# An antibody Fv against an Actinomyces ABM domain-containing protein

The target was an ABM domain-containing protein from Actinomyces: MITIIATFAVPEANRERFVELGRRLVAGSLAEVGNVSYQFVVSREDAGAFAFVEGWADAAAIDAHNASEHFTTLIPRLVELSDEAPVITQYEEV

The starting Fv, with VH and VL each numbered sequentially: VH: QVQLVQSGAEVKKPGASVKVSCKAFGYSFTSRRLHWVRQAPGQGLEWVGWIRTKRGNTNYAQKFQGRVTMTRDTSISTAYMELSRLRSDDTAVYYCARWGRDEEDKKLRQYWGQGTMVTVSS VL: DIQMTQSPSSVSASVGDRVTIACRASQSIALFLNWYQQRPGKAPQLLIYAASLLASGVPSRFSGSGSGTDFTLTINSLQPEDFATYYCQQTYSGTYTFGGGTKLEIK

Here is the predicted structure of the unmutated complex.
Amino acid sequence: MITIIATFAVPEANRERFVELGRRLVAGSLAEVGNVSYQFVVSREDAGAFAFVEGWADAAAIDAHNASEHFTTLIPRLVELSDEAPVITQYEEV
Amino acid sequence: QVQLVQSGAEVKKPGASVKVSCKAFGYSFTSRRLHWVRQAPGQGLEWVGWIRTKRGNTNYAQKFQGRVTMTRDTSISTAYMELSRLRSDDTAVYYCARWGRDEEDKKLRQYWGQGTMVTVSS
Amino acid sequence: DIQMTQSPSSVSASVGDRVTIACRASQSIALFLNWYQQRPGKAPQLLIYAASLLASGVPSRFSGSGSGTDFTLTINSLQPEDFATYYCQQTYSGTYTFGGGTKLEIK
Repeated sequence: MITIIATFAVPEANRERFVELGRRLVAGSLAEVGNVSYQFVVSREDAGAFAFVEGWADAAAIDAHNASEHFTTLIPRLVELSDEAPVITQYEEV
Repeated sequence: QVQLVQSGAEVKKPGASVKVSCKAFGYSFTSRRLHWVRQAPGQGLEWVGWIRTKRGNTNYAQKFQGRVTMTRDTSISTAYMELSRLRSDDTAVYYCARWGRDEEDKKLRQYWGQGTMVTVSS
Repeated sequence: DIQMTQSPSSVSASVGDRVTIACRASQSIALFLNWYQQRPGKAPQLLIYAASLLASGVPSRFSGSGSGTDFTLTINSLQPEDFATYYCQQTYSGTYTFGGGTKLEIK
């Protein structure tokens, strides 16, 4: 299993729209065969700091996710609403 | 108006350390990460790392792990990059950069410092 | 780290031409690719982010496309001010690797 944590910094004016689109990304991602989990969260310390905490079966599942319609249509819109590029880190279970 | 102003050029010998500063103007210093990027003379761009200025946490390129330290002083809106055990191939212009949004068109923009030349020679 | 390969390393073209520059990642980076322009003696400037989105103030003659491992920057109707070096950068991994650059020379 591979864990991905993707964090976004979102200005106040864009947060409502970001959450709306982020929830659509969650719904599409949870429907993927290779998805183990997909959480959309906000920092308790910073209302503009959002994260997707994702579990994927393997690298092929991640490749399928990155090619999916919900990813390719929604990610550019989420980035447009953000102050900077997301920080994406991958982890393997130990 | 967003501006990043870096410290002046440095000449160092192999084995020494250098500390480059980047002072931020025109935005909330703790609201964005600052990136450090270098460029050797006549060569391409190389990402060194970033610092999240609010908390001081960092992420460094693997190549620089153990030799680079990025810090900041929020009271003077200044970030620092220190590179130790210098070698001749560390000779480069070092840039700080900040991502952000243009307030009028809401599109992303980057702001770059003017660069700091670090020369490492015997 | 993810290796980024640009091609060609240099290109010579005339004003008004259409120019394409390629960038290939050693593994999938999804859509997380930036393009930069660097004029001689200047800091780099962001042109394209998220593979296809124009940065603030960038003319519409610039466009980006691609996903996964293969990406393209296109300049339609090349202008004299477009003489520069162009870099791609992956922003998928936390290491943010740049390509080697493509120098665009105007005849």

All structures and outcomes here came from computational prediction, and none was measured in an assay.

## CDR-H3 and CDR-L1

The first candidate made the change VH W99M in CDR-H3, where the tryptophan had rested against target Ala85. The modelled interaction got stronger, and this became the working design. VH Met99 only grazed target Glu84, so the contacts did not explain the gain.

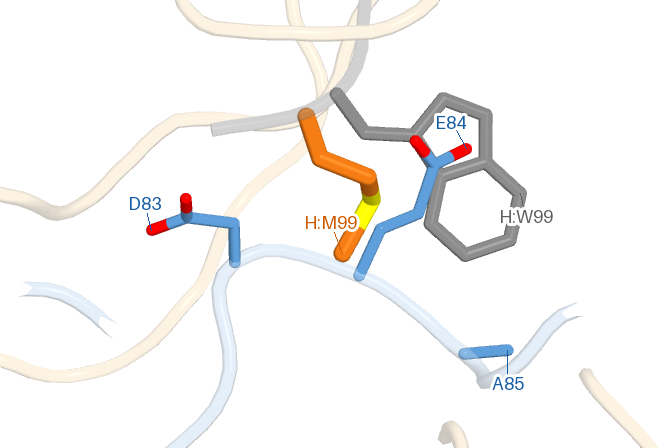
VH W99M beside target Asp83, Glu84 and Ala85, with the old side chain gray, the new one orange and target residues blue. Only one of the repeated predictions is pictured each time, with dashes for its possible hydrogen bonds; the text follows the consensus of the predictions, so the two can differ.

The next change, VL L31V, shortened a CDR-L1 leucine that lay against Phe71 and Pro76 on a helical face of the target. The candidate ranked far worse and was dropped. VL Val31 touched target Ile75 and Pro76 but not Phe71, while VL Ser28 gained a hydrogen bond to target Asn66. With the loops as they then stood, valine may have been too short to cover this hydrophobic patch.

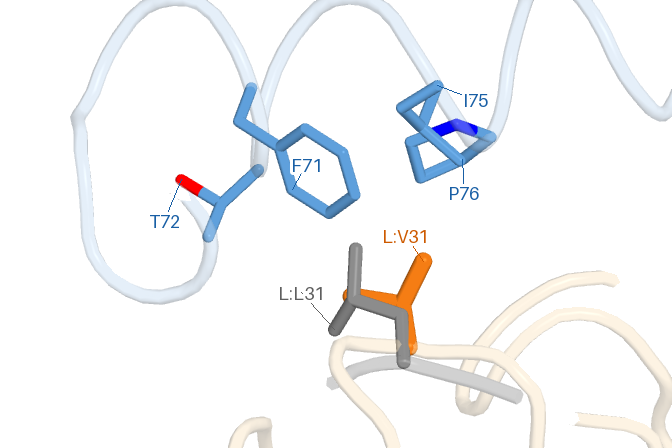
VL L31V with target Phe71, Thr72, Ile75 and Pro76.

VL L31F put an aromatic ring in place of the same leucine, next to target Phe71 and Pro76. It underperformed in silico, and leucine stayed. The ring kept both partners and added target Ile75, and VH Arg55 and VL Tyr96 gained polar contacts. However, VL Tyr49 lost target Val79, and VL Leu53 lost target Pro76 and Glu80. Accommodating the larger side chain probably cost packing nearby.

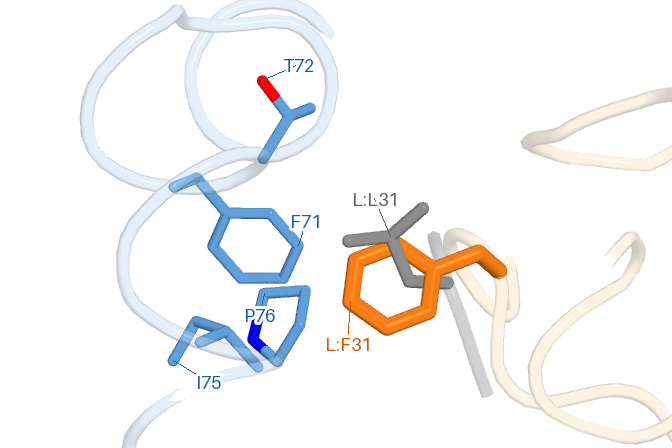
VL L31F against target Phe71, Thr72, Ile75 and Pro76.

## The target's Glu84 loop and helical face

One candidate combined VH R33K, VH L108Q and VL Y49F. In CDR-H1, VH Arg33 had formed a salt bridge with target Glu84 and a hydrogen bond to the backbone of target Ala85. VH Leu108 in CDR-H3 had brushed target Ser82 and Asp83, and the framework residue VL Tyr49 had leaned on target Val79.

The combination was predicted to bind worse and was set aside. VH Lys33 lay against Glu84 and made a backbone hydrogen bond to it, but lost the salt bridge and the bond to Ala85. VH Gln108 remained peripheral, and VL Phe49 touched target Val79 and Glu80. Lysine keeps arginine's charge but lacks its broad hydrogen-bonding group, a plausible cause that this triple change could not isolate.

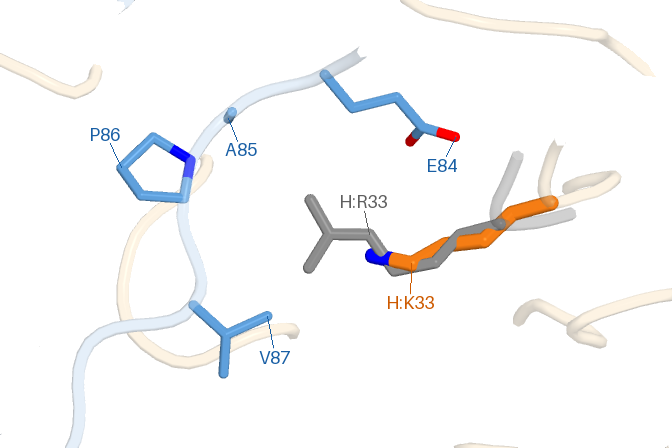
VH R33K beside target Glu84, Ala85, Pro86 and Val87.

Next, VH M99H was paired with VL A30G. The methionine had only skimmed target Glu84, while the CDR-L1 alanine had sat against target Asn66 and Phe71. This candidate ranked better, and both changes were carried forward. VH His99 also made little contact with Glu84, VL Gly30 touched the alanine's partners only lightly, and VL Ser28 gained a hydrogen bond to Asn66. Glycine may have let CDR-L1 settle differently, but neither change was tested alone.

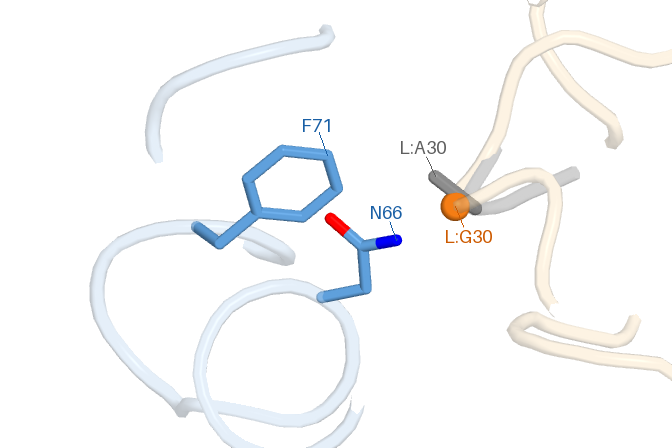
VL A30G with target Asn66 and Phe71.

VH R33H then replaced the arginine that held target Glu84 and the Ala85 backbone. The modelled interaction became much weaker, so arginine was retained. VH His33 still touched and hydrogen-bonded to Glu84, but the salt bridge and the Ala85 bond disappeared, as did a salt bridge from VH Arg52 to Glu84. Shorter and mostly neutral, histidine probably could not both pair with the carboxylate and reach the neighbouring backbone.

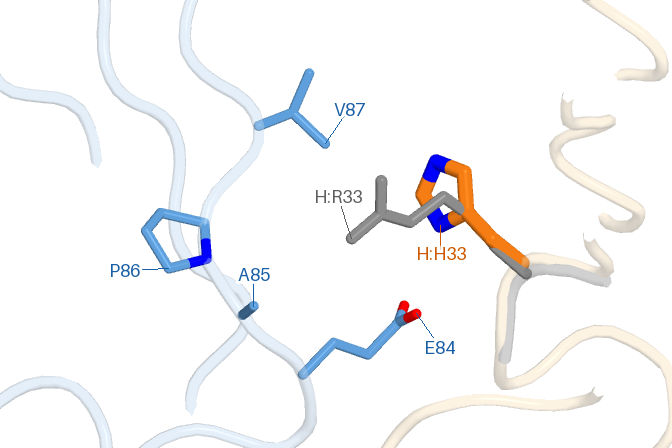
VH R33H next to target Glu84, Ala85, Pro86 and Val87.

The following candidate carried VH R32G, VH H99W and VL L31V. VH Arg32 in CDR-H1 had formed a salt bridge with target Asp83, and VH His99 had grazed target Glu84. VL Leu31 by now covered target Phe71, Thr72, Ile75 and Pro76. The candidate outperformed the working design in silico and replaced it.

VH Gly32 had no lasting target contact. The restored VH Trp99 lay against Glu84 and hydrogen-bonded to it, and VH His35 also bonded to that glutamate, although VH Arg52 lost its salt bridge. VL Val31 kept Thr72, Ile75 and Pro76, while VL Phe32 took up Phe71. No single change could be credited. Both VH Trp99 and VL Val31 had been on the losing side of earlier comparisons, which suggested that their value depended on their surroundings, perhaps on the new glycines.

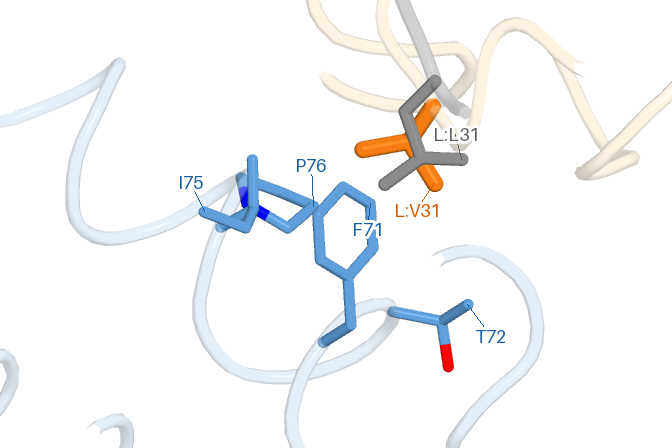
VL L31V among target Phe71, Thr72, Ile75 and Pro76.

## The surface around target Pro76 and Glu80

In CDR-L2, VL L53N put a polar amide where leucine had rested on target Pro76 and Glu80. The ranking was essentially unchanged, and the working design kept leucine. VL Asn53 hydrogen-bonded to the Pro76 backbone, and VL Ala50 picked up target Val79. These contacts may have roughly repaid the lost packing.

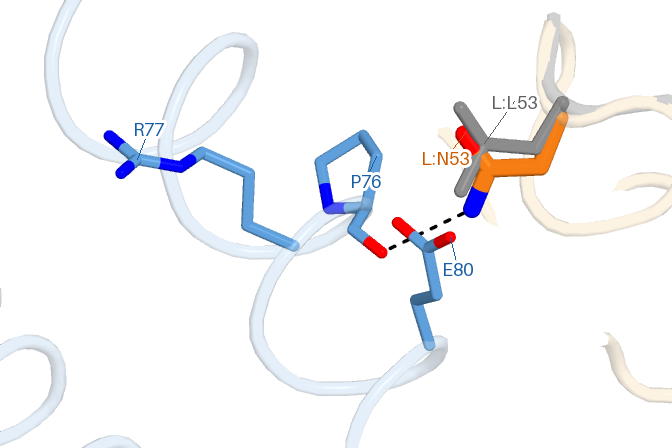
VL L53N with target Pro76, Arg77 and Glu80.

VH R101I, VH L108F and VL Y49R were tried together. VH Arg101 in CDR-H3 had hydrogen-bonded to the backbone of target Glu80 and Ser82, with VH Leu108 brushing the same stretch. VL Tyr49 had lain against target Val79 and Glu80. The candidate was predicted to bind far worse and was discarded.

VH Ile101 touched target Pro11 and Ser82, VH Phe108 made only glancing contact, and VL Arg49 touched Val79 and bonded to its backbone. Exposed carbonyls at the end of a helix suit a positive hydrogen-bond donor, a role that isoleucine's side chain cannot fill. That was a likely cost, though removing the tyrosine ring could also have mattered.

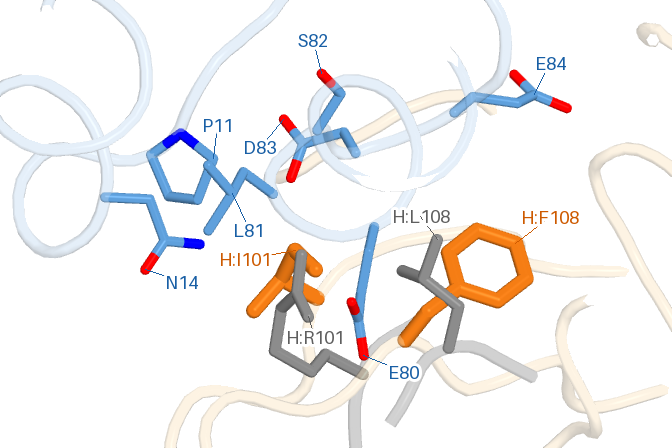
VH R101I and VH L108F with target Pro11, Asn14 and the stretch from Glu80 to Glu84.

Another candidate joined VL I29V to VL L53N. The CDR-L1 isoleucine had no persistent target contact, and the leucine had touched target Pro76 and Glu80. Predicted binding stayed about level, and neither change was kept. VL Val29 remained out of contact, and VL Asn53 again bonded to the Pro76 backbone. Trimming a side chain outside the contact surface apparently mattered little.

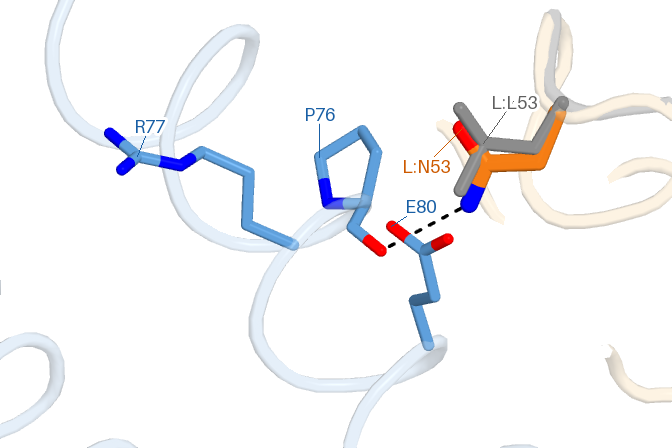
VL L53N beside target Pro76, Arg77 and Glu80.

VL V31L was then combined with VL L53N. The valine had sat against target Thr72, Ile75 and Pro76, and VL Leu53 against Pro76 and Glu80. This pair ranked far worse and was rejected. VL Leu31 touched target Phe71 and Thr72 but left Ile75 and Pro76, while VL Asn53 touched Pro76 and bonded to target Arg77. VL Tyr49 lost target Val79, and new hydrogen bonds elsewhere did not compensate.

Because VL L53N alone had been neutral, the return to leucine was the likelier cause. The preference at VL position 31 seemed to have reversed as the surrounding residues changed.

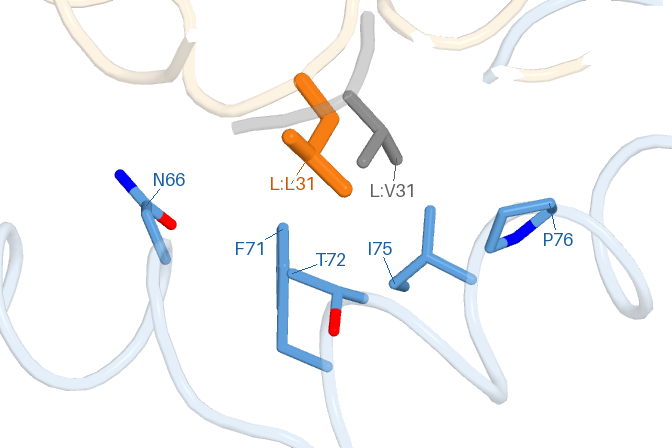
VL V31L with target Asn66, Phe71, Thr72, Ile75 and Pro76.

## Target Asp83 to Val87 and the adjoining helix

The next candidate made VH R33M and VL T91V. The arginine had bonded to target Glu84 and the Ala85 backbone, whereas the CDR-L3 threonine had just reached target Ala85 and Pro86. The modelled interaction weakened, and the working design stood. VH Met33 lay against target Glu84 and Val87, and VL Val91 against Ala85. Nonpolar contact probably could not replace the arginine's salt bridge and hydrogen bond, although the valine's share was unknown.

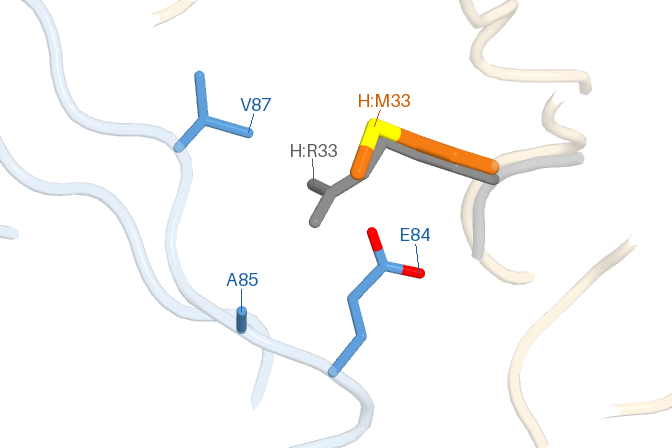
VH R33M near target Glu84, Ala85 and Val87.

VH S31K introduced a positive charge in CDR-H1, where serine had lightly touched target Asp83. It ranked about the same and was not adopted. VH Lys31 found no stable partner on the target, so placing a flexible cation near an acid had not been enough to create a salt bridge.

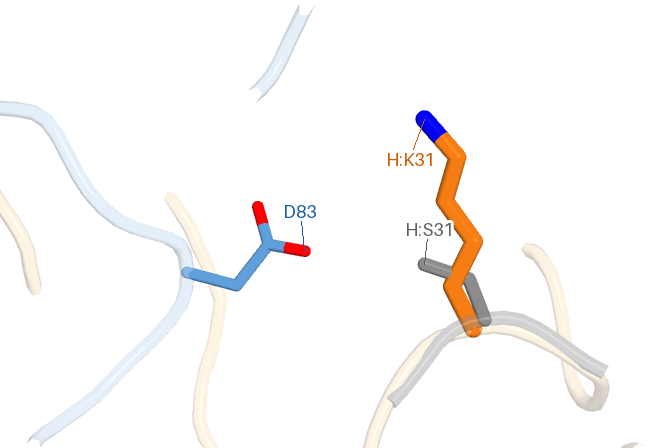
VH S31K with target Asp83.

VH R52Q and VL Y96L came as a pair. The CDR-H2 arginine no longer held any steady contact with the target, and the CDR-L3 tyrosine only skimmed target Pro86. The candidate performed comparably in silico and was not carried forward. Neither new side chain engaged the target, suggesting that both positions contributed little in this arrangement.

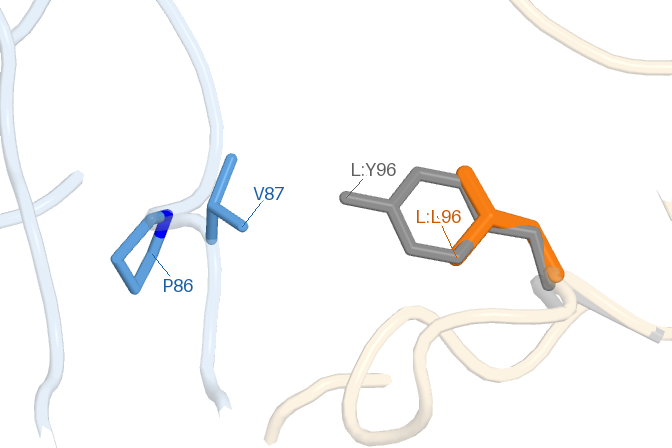
VL Y96L beside target Pro86 and Val87.

A further candidate combined VH R109K in CDR-H3 with VL I29V and VL L53N. Of the old residues, only VL Leu53 had consistently met the target, at Pro76 and Glu80. The modelled interaction held roughly steady, leaving the working design in place. VH Lys109 and VL Val29 stayed out of contact, while VL Asn53 touched Pro76 and bonded to its backbone. Added contacts from VH Arg101 to target Leu81 and from VL Ala50 to target Val79 brought no evident net benefit.

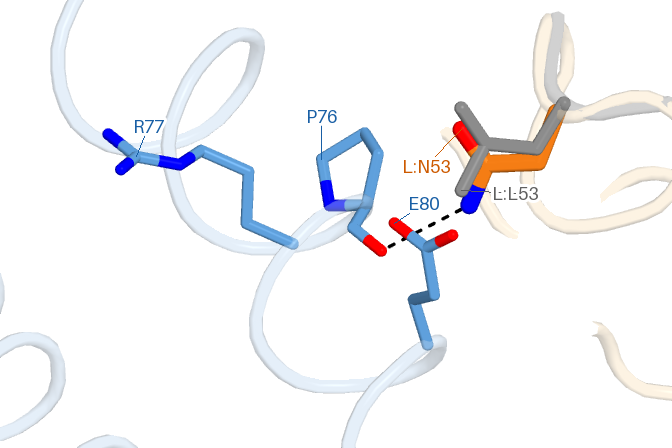
VL L53N next to target Pro76, Arg77 and Glu80.

VH R33G and VL L53R altered both the arginine that held target Glu84 and Ala85 and the leucine on target Pro76 and Glu80. The candidate underperformed by a wide margin in silico and was dropped. VH Gly33 offered only a backbone hydrogen bond to Glu84, though VH Arg52 formed a salt bridge there. VL Arg53 kept Pro76 and paired with Glu80, but sat near the like charge of target Arg77. Losing VH Arg33 fitted the earlier declines, and charge repulsion may have added to the cost.

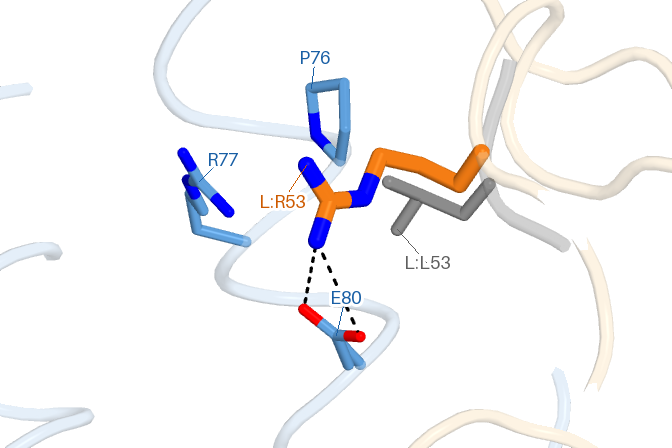
VL L53R with target Pro76, Arg77 and Glu80.

## The interface as a whole

The best design was the seventh candidate, which ranked far better than the start and had a confidently predicted interface. It differed from the start by VH R32G, VL A30G and VL L31V, with VH position 99 back at tryptophan.

Its sequence was: VH: QVQLVQSGAEVKKPGASVKVSCKAFGYSFTSGRLHWVRQAPGQGLEWVGWIRTKRGNTNYAQKFQGRVTMTRDTSISTAYMELSRLRSDDTAVYYCARWGRDEEDKKLRQYWGQGTMVTVSS VL: DIQMTQSPSSVSASVGDRVTIACRASQSIGVFLNWYQQRPGKAPQLLIYAASLLASGVPSRFSGSGSGTDFTLTINSLQPEDFATYYCQQTYSGTYTFGGGTKLEIK

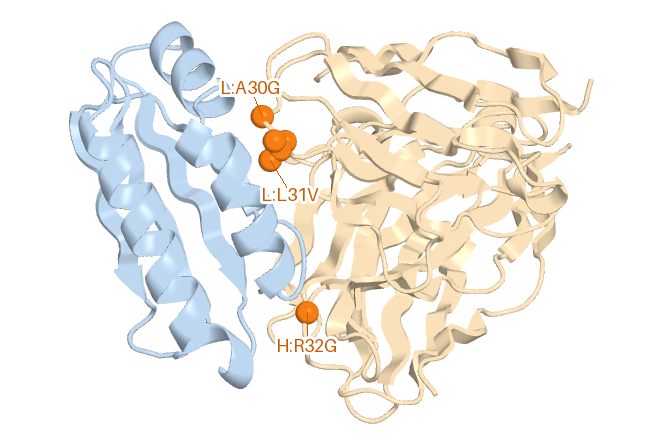
The final complex, with the target pale blue, the binder pale orange and side chains that differ from the start as orange spheres.

The predictions favored hydrogen-bond donors around target Glu84, above all VH Arg33, which also reached the Ala85 backbone. Every candidate that replaced it ranked worse, although only histidine was tested alone. VH His35 and VH Trp99 bonded to the same glutamate, and VH Arg101 to the target backbone at Glu80 and Ser82. A salt bridge from VH position 32 to target Asp83 appeared dispensable.

On the helical face, the predictions favored closely fitted nonpolar side chains. VL Val31, next to VL Gly30, covered target Thr72, Ile75 and Pro76, and VL Phe32 spanned target Phe71, Ile75, Pro86 and Ile88. VL Tyr49 lay on target Val79 and Glu80, and VL position 53 accepted leucine or asparagine. VL Tyr92 bonded to target Asn66 and Gln90, and VH Trp50 rested on target Val87, but neither was varied.

The predictions argued against replacing VH Arg33 and, in the one setting tried, against phenylalanine at VL position 31. More tentatively, since these came in combinations, they disfavored isoleucine at VH position 101 and arginine at VL position 49 or 53. The choice between leucine and valine at VL position 31 appeared to depend on its surroundings, and so deserved retesting whenever those changed.